The target is a C1q domain-containing protein from Phytophthora.

Target sequence: MAYTFDLDPVSAERIEELESKLRDQQNEVTRMSRVESKLQEELTRLKAELEAAQVVSFIQLEATGANGLSWLCWKGTESDDFKVTGANSVVKVRRPGVYRVVAFVSCLSSNYRHTVDLLKKGISIQSAWCNNARGHYTTTPLGLTTRLLAGDVLSVKCHATTSGTSYLSIERLGN

Starting nanobody, numbered sequentially along the chain: QVQLQESGGGLVQAGGSLRLSCAASGNIFSNDSFGWYRQAPGKEREFVAAIDNNDKTGYADSVKGRFTISRDNAKNTVYLQMNSLKPEDTAVYYCASFLAAYWGQGTQVTVSS

Modelled complex:
């Protein structure tokens, strides 16, 4: 069921021109499709980065004692974002970002130069006096907002005798 | 990879002595602090002794006068000398780094009466 027919020269030339233009348009559509795929990949990546930058997470911890070097020993529910480690004396953060850190340290008051210290990677980033001439339990607050890197550790030392329950809250605010 | 490796555990008679070692490797900071902890079957892990980067030490009341913690910074090793051992000292003993935040695998100490 095959037959041959001839087009007049003008119609044959016109068909060839249209076929060439169609091929050029198909090539352009293919190029635009590749650009679109690349842009969709970038959009997906940027959306993931934006969501990660906006993660808010927190941990609430309690301590009723310290180790023999005055490091408070924390207990509480861990999460994927916060691990209580270093023999319960440090809290390791998984995500980089800006963090709010608040502690209330319960100790037996003293009129000495005793401090409570918030430490980042073992270096004091805030100190407060825990002295009171009355010899009663005292609650000494610490609080700051600081940038942490992935894997940074936070810890609290109380140079006075610990007594009662101390509290530590760590909240990630964002990138 | 294991960052802390305990050794020196074993079976010993009451009144005897053992020396535990904790070899640190990898990313342990030279100004870190170290501790020994122990866990008897069915009990929570408890503090035994700790030493800071200035050789200041602290001990649990139950081991004071019997146990001595020390460190050798040239060998990156922490020691626990355990004297006058009692059956109540029977446990798995763990080494911990505080700032690097690692635990060792543990070494068994068994004190027979």
């Amino acid at each position: 069921m095959a037959y041959t027919f001839d087009l007049d020269p003008v119609s044959a030339e016109r068909i060839e021109e249209l076929e060439s233009k169609l091929r050029d348009q198909q090539n352009e559509v293919t190029r635009m499709s590749r650009v679109e795929s690349k842009l969709q990949e970038e959009l997906t990546r940027l959306k993931a980065e934006l969501e990660a930058a906006q993660v808010v997470s927190f941990i609430q911890l309690e301590a009723t004692g310290a180790n023999g070097l005055s490091w408070l020993c924390w207990k509480g529910t861990e999460s994927d974002d916060f691990k209580v480690t270093g023999a319960n004396s440090v809290v390791k953060v998984r995500r980089p970002g800006v963090y709010r850190v608040v502690a209330f340290v319960s100790c037996l008051s003293s009129n000495y130069r005793h401090t409570v210290d918030l430490l980042k990677k073992g270096i004091s980033i805030q100190s407060a006096w825990c002295n009171n001439a009355r010899g009663h339990y005292t609650t000494t607050p610490l609080g700051l907002t600081t940038r942490l890197l992935a894997g940074d550790v936070l810890s609290v030392k109380c140079h006075a005798t610990t007594s009662g329950t101390s509290y530590l809250s760590i909240e990630r605010l964002g990138n | 990879q294991v960052q802390l490796q305990e050794s020196g555990g074993g079976l010993v008679q009451a009144g005897g002595s053992l020396r535990l070692s904790c070899a640190a490797s990898g990313n342990i900071f030279s100004n870190d602090s170290f501790g020994w902890y122990r866990q008897a079957p069915g009990k929570e892990r408890e503090f035994v002794a700790a030493i800071d980067n200035n050789d200041k030490t602290g001990y649990a009341d139950s081991v004071k006068g019997r146990f001595t913690i020390s460190r050798d910074n040239a060998k990156n090793t922490v020691y626990l000398q355990m004297n006058s051992l009692k059956p109540e000292d029977t446990a798995v003993y763990y080494c911990a780094s505080f700032l690097a935040a690692y635990w060792g695998q543990g070494t068994q100490v068994t004190v027979s009466s």

All structures and binding effects described here are computed, and none has been measured.

The first mutant carries S33→I in CDR1 and A50→E in CDR2. In the reference, initially the starting nanobody, A50 rests against target L69 and S33 only grazes it. The mutant is predicted to bind much worse, and the model cannot place it reliably. A charged glutamate may be a poor neighbor for the nonpolar leucine, though either swap could be responsible.

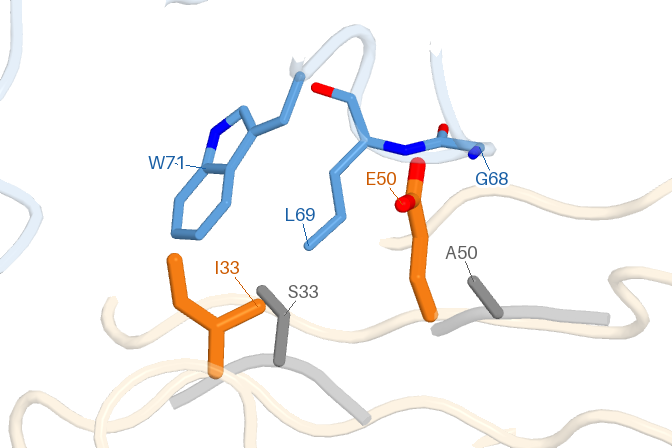
A50→E and S33→I near target G68, L69 and W71, with old side chains gray, new ones orange and target residues blue. Throughout, dashed lines are the polar contacts of just the one model drawn; the text goes by what most predictions agree on, which may be fewer bonds.

S33→G comes with two CDR3 swaps, A100→P and A101→G. Binder A100 lies at the edge of target K92, while A101 contacts target T85 and forms a backbone hydrogen bond to it. The modelled interaction gets far weaker, with no dependable pose. A rigid proline beside a flexible glycine could reshape CDR3 and disturb that bond.

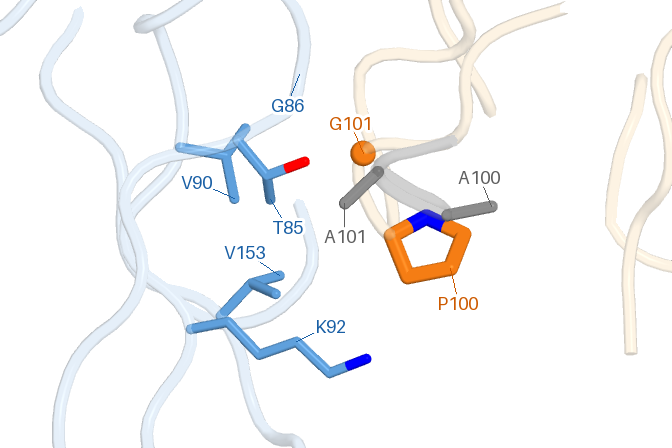
A101→G and A100→P with target T85, G86, V90, K92 and V153.

Next, S33→I is paired with A101→N, replacing the serine near target L69 and the alanine on target T85. This mutant is less likely to bind, by the model. Its placement is uncertain, so contacts cannot show which of the larger side chains is at fault.

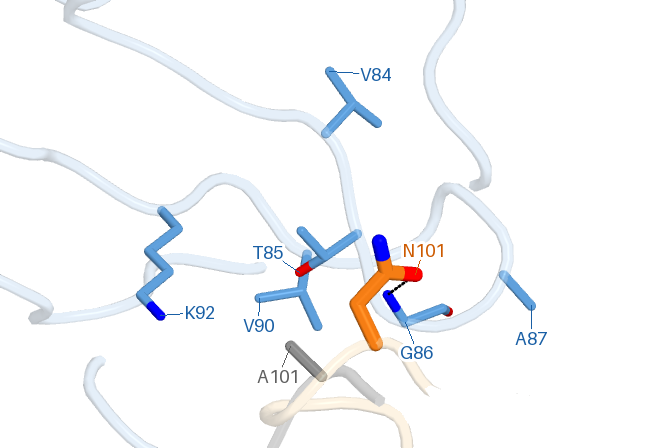
A101→N with target T85, G86, A87 and K92.

I51→L in CDR2 accompanies A100→P. The original residues only brush target L69 and K92, respectively. Predicted binding is much worse, and no convincing pose emerges. Since leucine is a conservative replacement, the proline's backbone constraint is a plausible cause, but it is not tested alone.

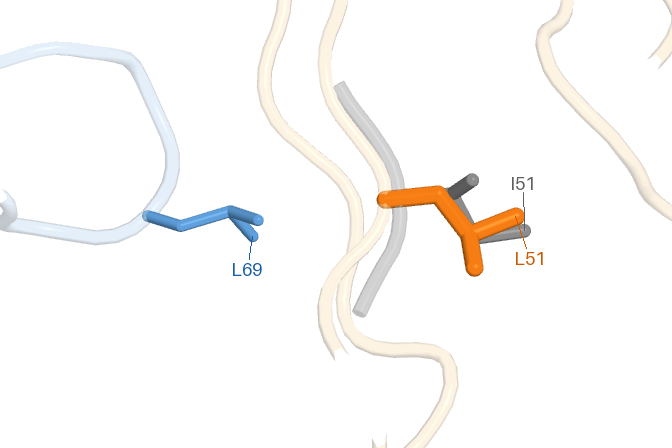
I51→L near target L69, with the mutant laid onto the reference pose.

S33→N and I51→G alter two residues on the fringe of target L69. The mutant is predicted to bind more weakly and has no settled position. Isoleucine 51 usually faces into an antibody domain, so glycine there may deprive CDR2 of support.

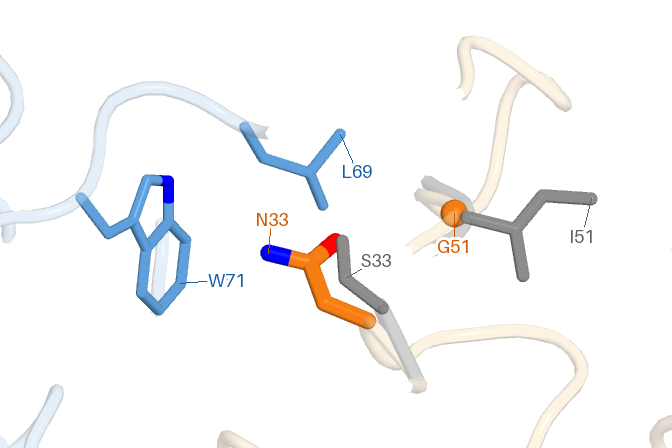
S33→N and I51→G with target L69 and W71.

Another mutant combines I51→V, G58→R and L99→S. Binder I51 skims target L69, G58 in CDR2 skims G68 and L69, and L99 in CDR3 sits against target W71, K121 and G122. The modelled interaction becomes much weaker, leaving no reliable complex. Serine probably covers the tryptophan poorly, and arginine may crowd the target's G68–L69 loop.

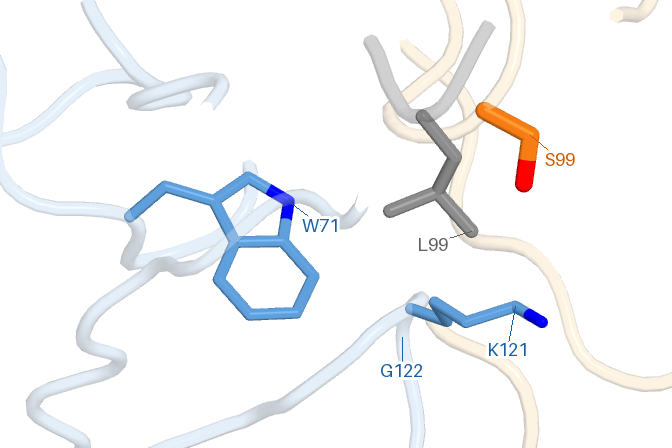
L99→S with target W71, K121 and G122.

I51→E and L99→D put acids in place of the residues near target L69 and W71. By the model, binding is far less likely, and the pose is unresolved. Burying carboxylates where hydrocarbon used to be is probably costly, even with target K121 nearby.

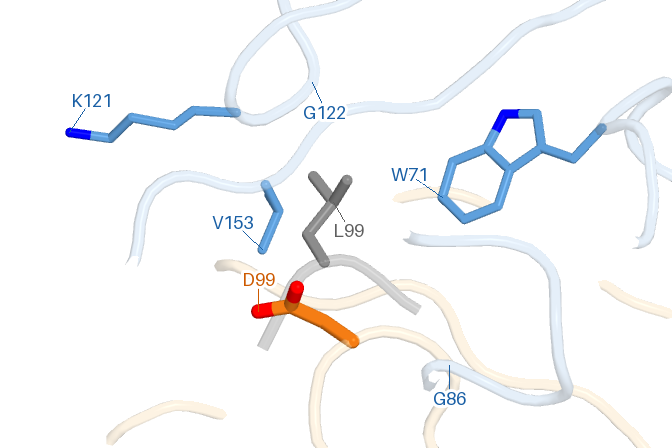
L99→D with target W71, K121, G122 and V153.

D52→V in CDR2 is tested with F98→H in CDR3. Binder D52 lies against target L69, and F98 against target N67 and W71. The pair is predicted to bind much worse, without a trustworthy pose. Histidine may be too small and polar a partner for the tryptophan, although the loss of the aspartate could also matter.

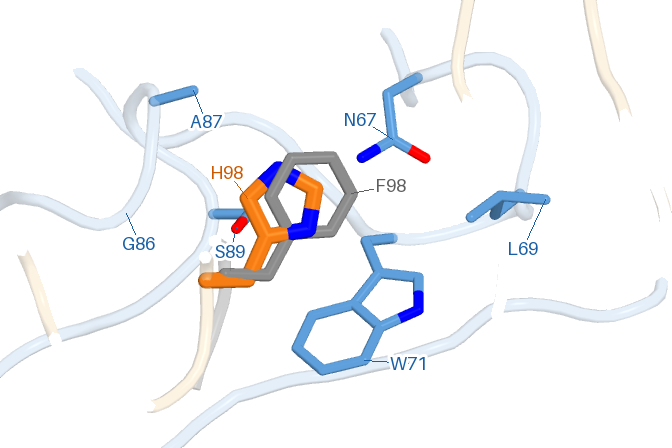
F98→H near target N67, L69 and W71, with the mutant laid onto the reference pose.

G58→T, F98→Y and A101→D change the glycine beside target G68 and L69, the ring on target N67 and W71, and the alanine bonded to target T85. This mutant is predicted to bind much better and becomes the reference, with all three swaps kept. T58 now presses on G68 and L69, Y98 retains W71 but leaves N67, and D101 stays on T85 without the backbone bond.

Elsewhere, binder N31 gains target I123, S33 gains W71, and D52 forms a salt bridge with K157. Binder Y37, F47 and L99 lose target A87, G68 and G122, respectively. The nanobody seems to have shifted into a better fit, which cannot be credited to any one swap.

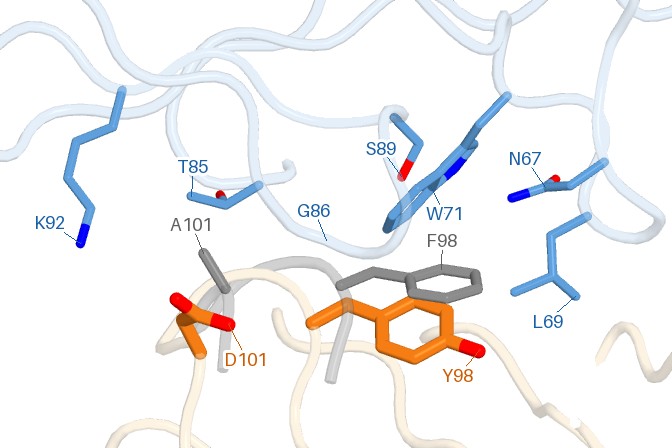
F98→Y and A101→D with target N67, W71, T85, G86 and K92.

I28→T in CDR1 and D55→G in CDR2 replace residues that have no consistent contact with the target. Predicted binding is essentially unchanged, and the reference stays. The new residues are equally out of contact, which likely explains the tolerance.

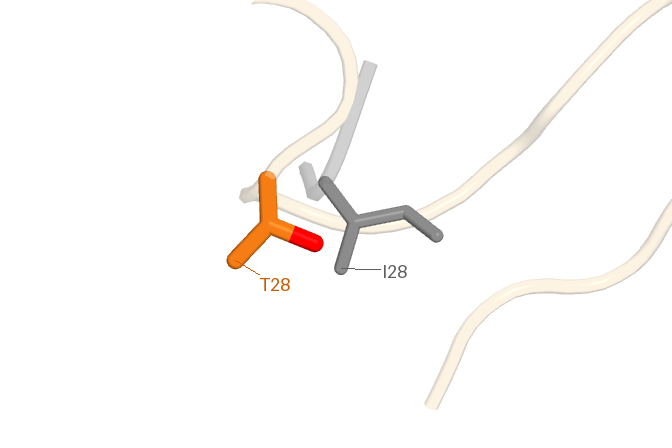
I28→T, with no target residue close enough to be drawn.

N53→E in CDR2 joins Y98→L and L99→F. Binder N53 lightly touches target G122 and K157, Y98 rests on target W71, and L99 now meets target W71, V90, K121 and V153. The modelled interaction weakens sharply, and no firm pose is found. Removing the ring at 98 may be the problem, but the three effects cannot be separated.

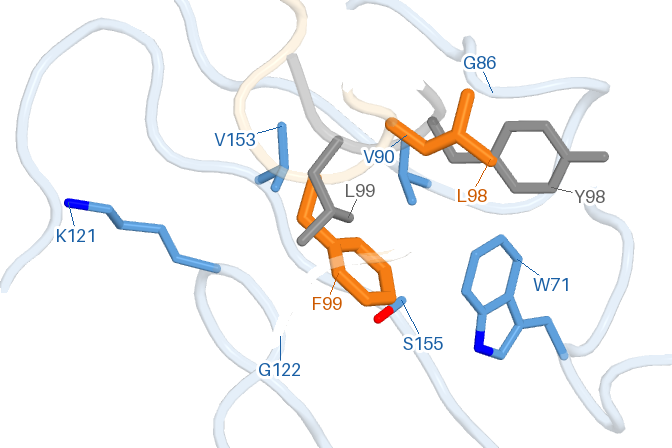
L99→F and Y98→L with target W71, V90, K121 and V153.

A50→R and I51→A change the alanine on target L69 and its marginally contacting neighbor. The mutant is much less likely to bind, by the model, and cannot be positioned with confidence. As with glutamate, a long charged side chain at 50 may suit this leucine badly.

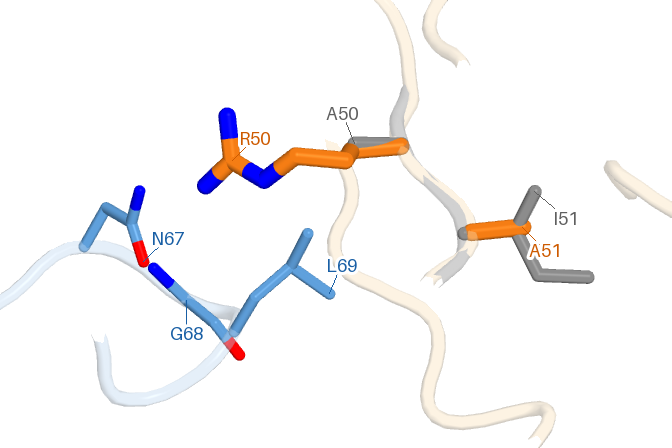
A50→R and I51→A near target N67, G68 and L69, with the mutant laid onto the reference pose.

I28→T returns alongside S33→A. Binder I28 is clear of the target, whereas S33 lies against target W71. The mutant is predicted to bind more tightly, and both swaps pass into the reference. T28 remains out of contact and A33 keeps W71. Because I28→T appeared earlier in a neutral pair, alanine is the likelier contributor, perhaps by presenting a small nonpolar surface to the indole ring.

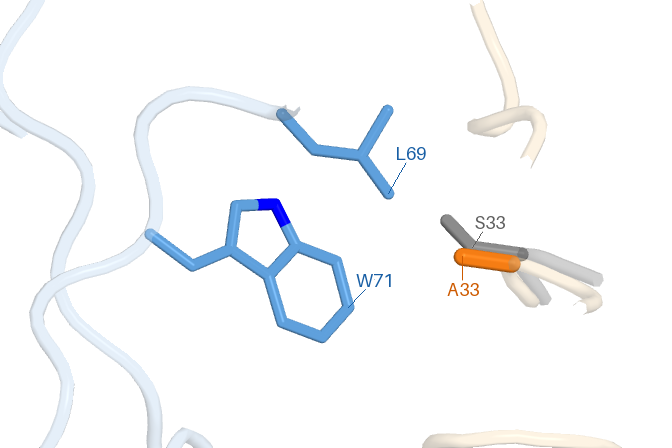
S33→A with target L69 and W71.

N31→T in CDR1 and Y98→G replace residues that contact target I123 and W71, respectively. Predicted binding is far worse, with no credible pose. Glycine leaves nothing to lie against the tryptophan and may also loosen CDR3.

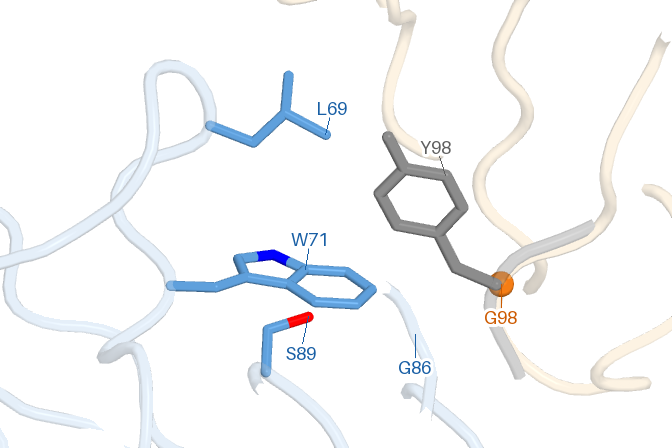
Y98→G near target L69, W71, G86 and S89, with the mutant laid onto the reference pose.

Y98→T and L99→I change both CDR3 residues on target W71, of which L99 also touches target V90, K121 and V153. The model predicts much weaker binding. T98 still meets W71 and adds target G86, while I99 keeps all of leucine's partners except V90. The contacts alone hardly explain so large a drop, but these β-branched side chains may cover the surface less well.

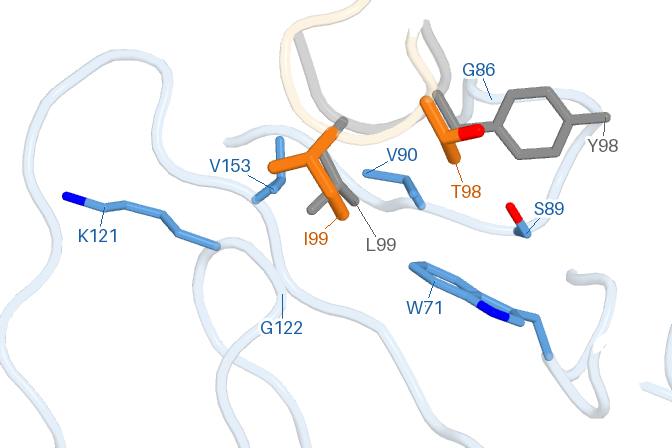
L99→I and Y98→T with target W71, G86, V90, K121 and V153.

N31→D and A50→M alter the residues on target I123 and L69. The modelled interaction gets much weaker. D31 only grazes target K121, G122 and I123, M50 spreads across target N67, L69 and W71, and binder K56 loses a hydrogen bond to target S70. Methionine may wedge the surfaces apart despite reaching more residues, or the new charge may be unwelcome beside I123.

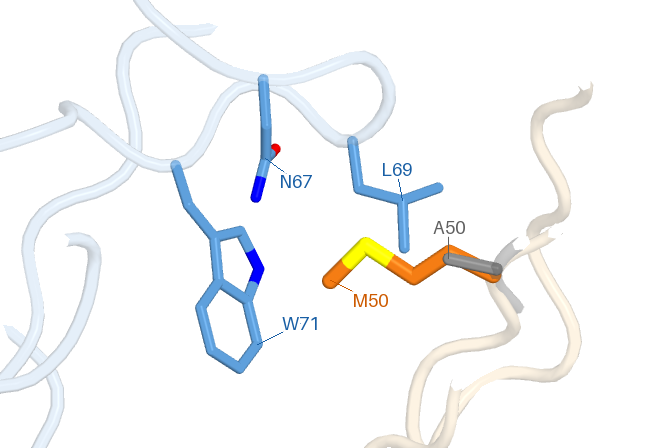
A50→M with target N67, L69 and W71.

T58→G restores the original glycine in place of the threonine on target G68 and L69, while L99→Y replaces the leucine on target W71, V90, K121 and V153. This mutant is predicted to bind better and becomes the reference. G58 only skims its old partners. Y99 keeps all of leucine's contacts and adds hydrogen bonds from its backbone to target K92 and to the backbone of target G122.

Binder Y37 and F47 regain target A87 and G68, and D52 reaches W71. The binder's N31–I123 and K56–L69 contacts and its D52–K157 salt bridge disappear. Tyrosine plausibly helps by combining a broad ring with a hydrogen-bonding hydroxyl, though the glycine may share the credit.

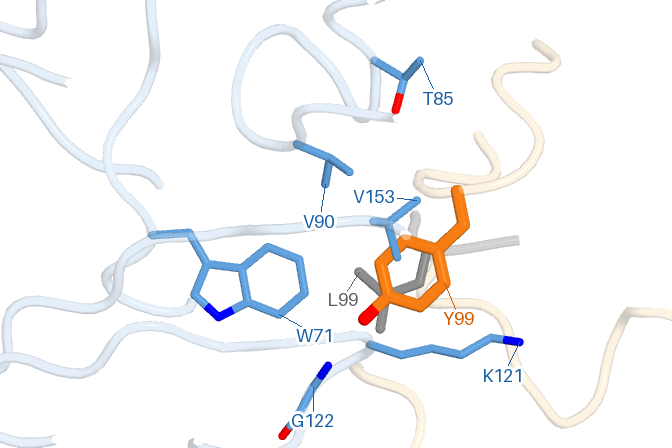
L99→Y with target W71, V90, K121, G122 and V153.

This last mutant is the best overall and is predicted to bind far better than the starting nanobody, with a confidently modelled interface. It carries I28→T, S33→A, F98→Y, L99→Y and A101→D.

Final sequence: QVQLQESGGGLVQAGGSLRLSCAASGNTFSNDAFGWYRQAPGKEREFVAAIDNNDKTGYADSVKGRFTISRDNAKNTVYLQMNSLKPEDTAVYYCASYYADYWGQGTQVTVSS

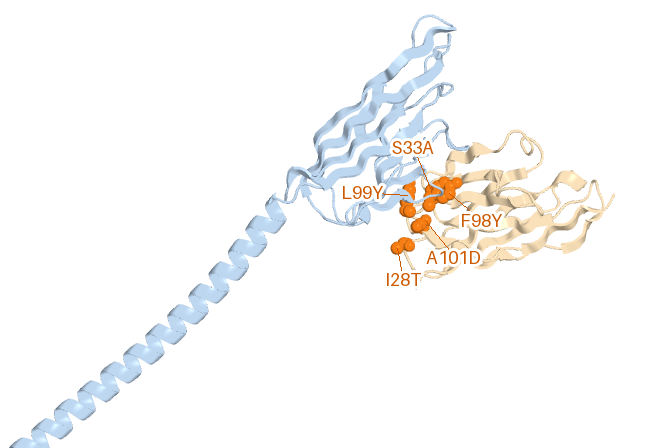
The final complex, with the target pale blue, the binder pale orange and side chains that differ from the start as orange spheres.

The predictions favor a binder that surrounds target W71 with tyrosines at 98 and 99, a small nonpolar alanine at 33, and D52. In the final model, Y98 also uses its backbone to hydrogen-bond with target T85 and G86, while Y99 covers target V90, K121 and V153. An acid at 101 pairs with target K83, and binder N53 and N54 bond to the backbone of target K121 and G122. Binder A50 and D52 rest on target L69, with framework F47 on target G68 and Y37 and W103 on target A87.

The predictions disfavor bulky or charged residues at 50, replacement of I51, proline at 100, small polar residues at 99, and anything tried at 98 other than phenylalanine or tyrosine. Positions 28 and 55 appear tolerant. Every swap was made in combination, so these preferences for individual positions remain inferences.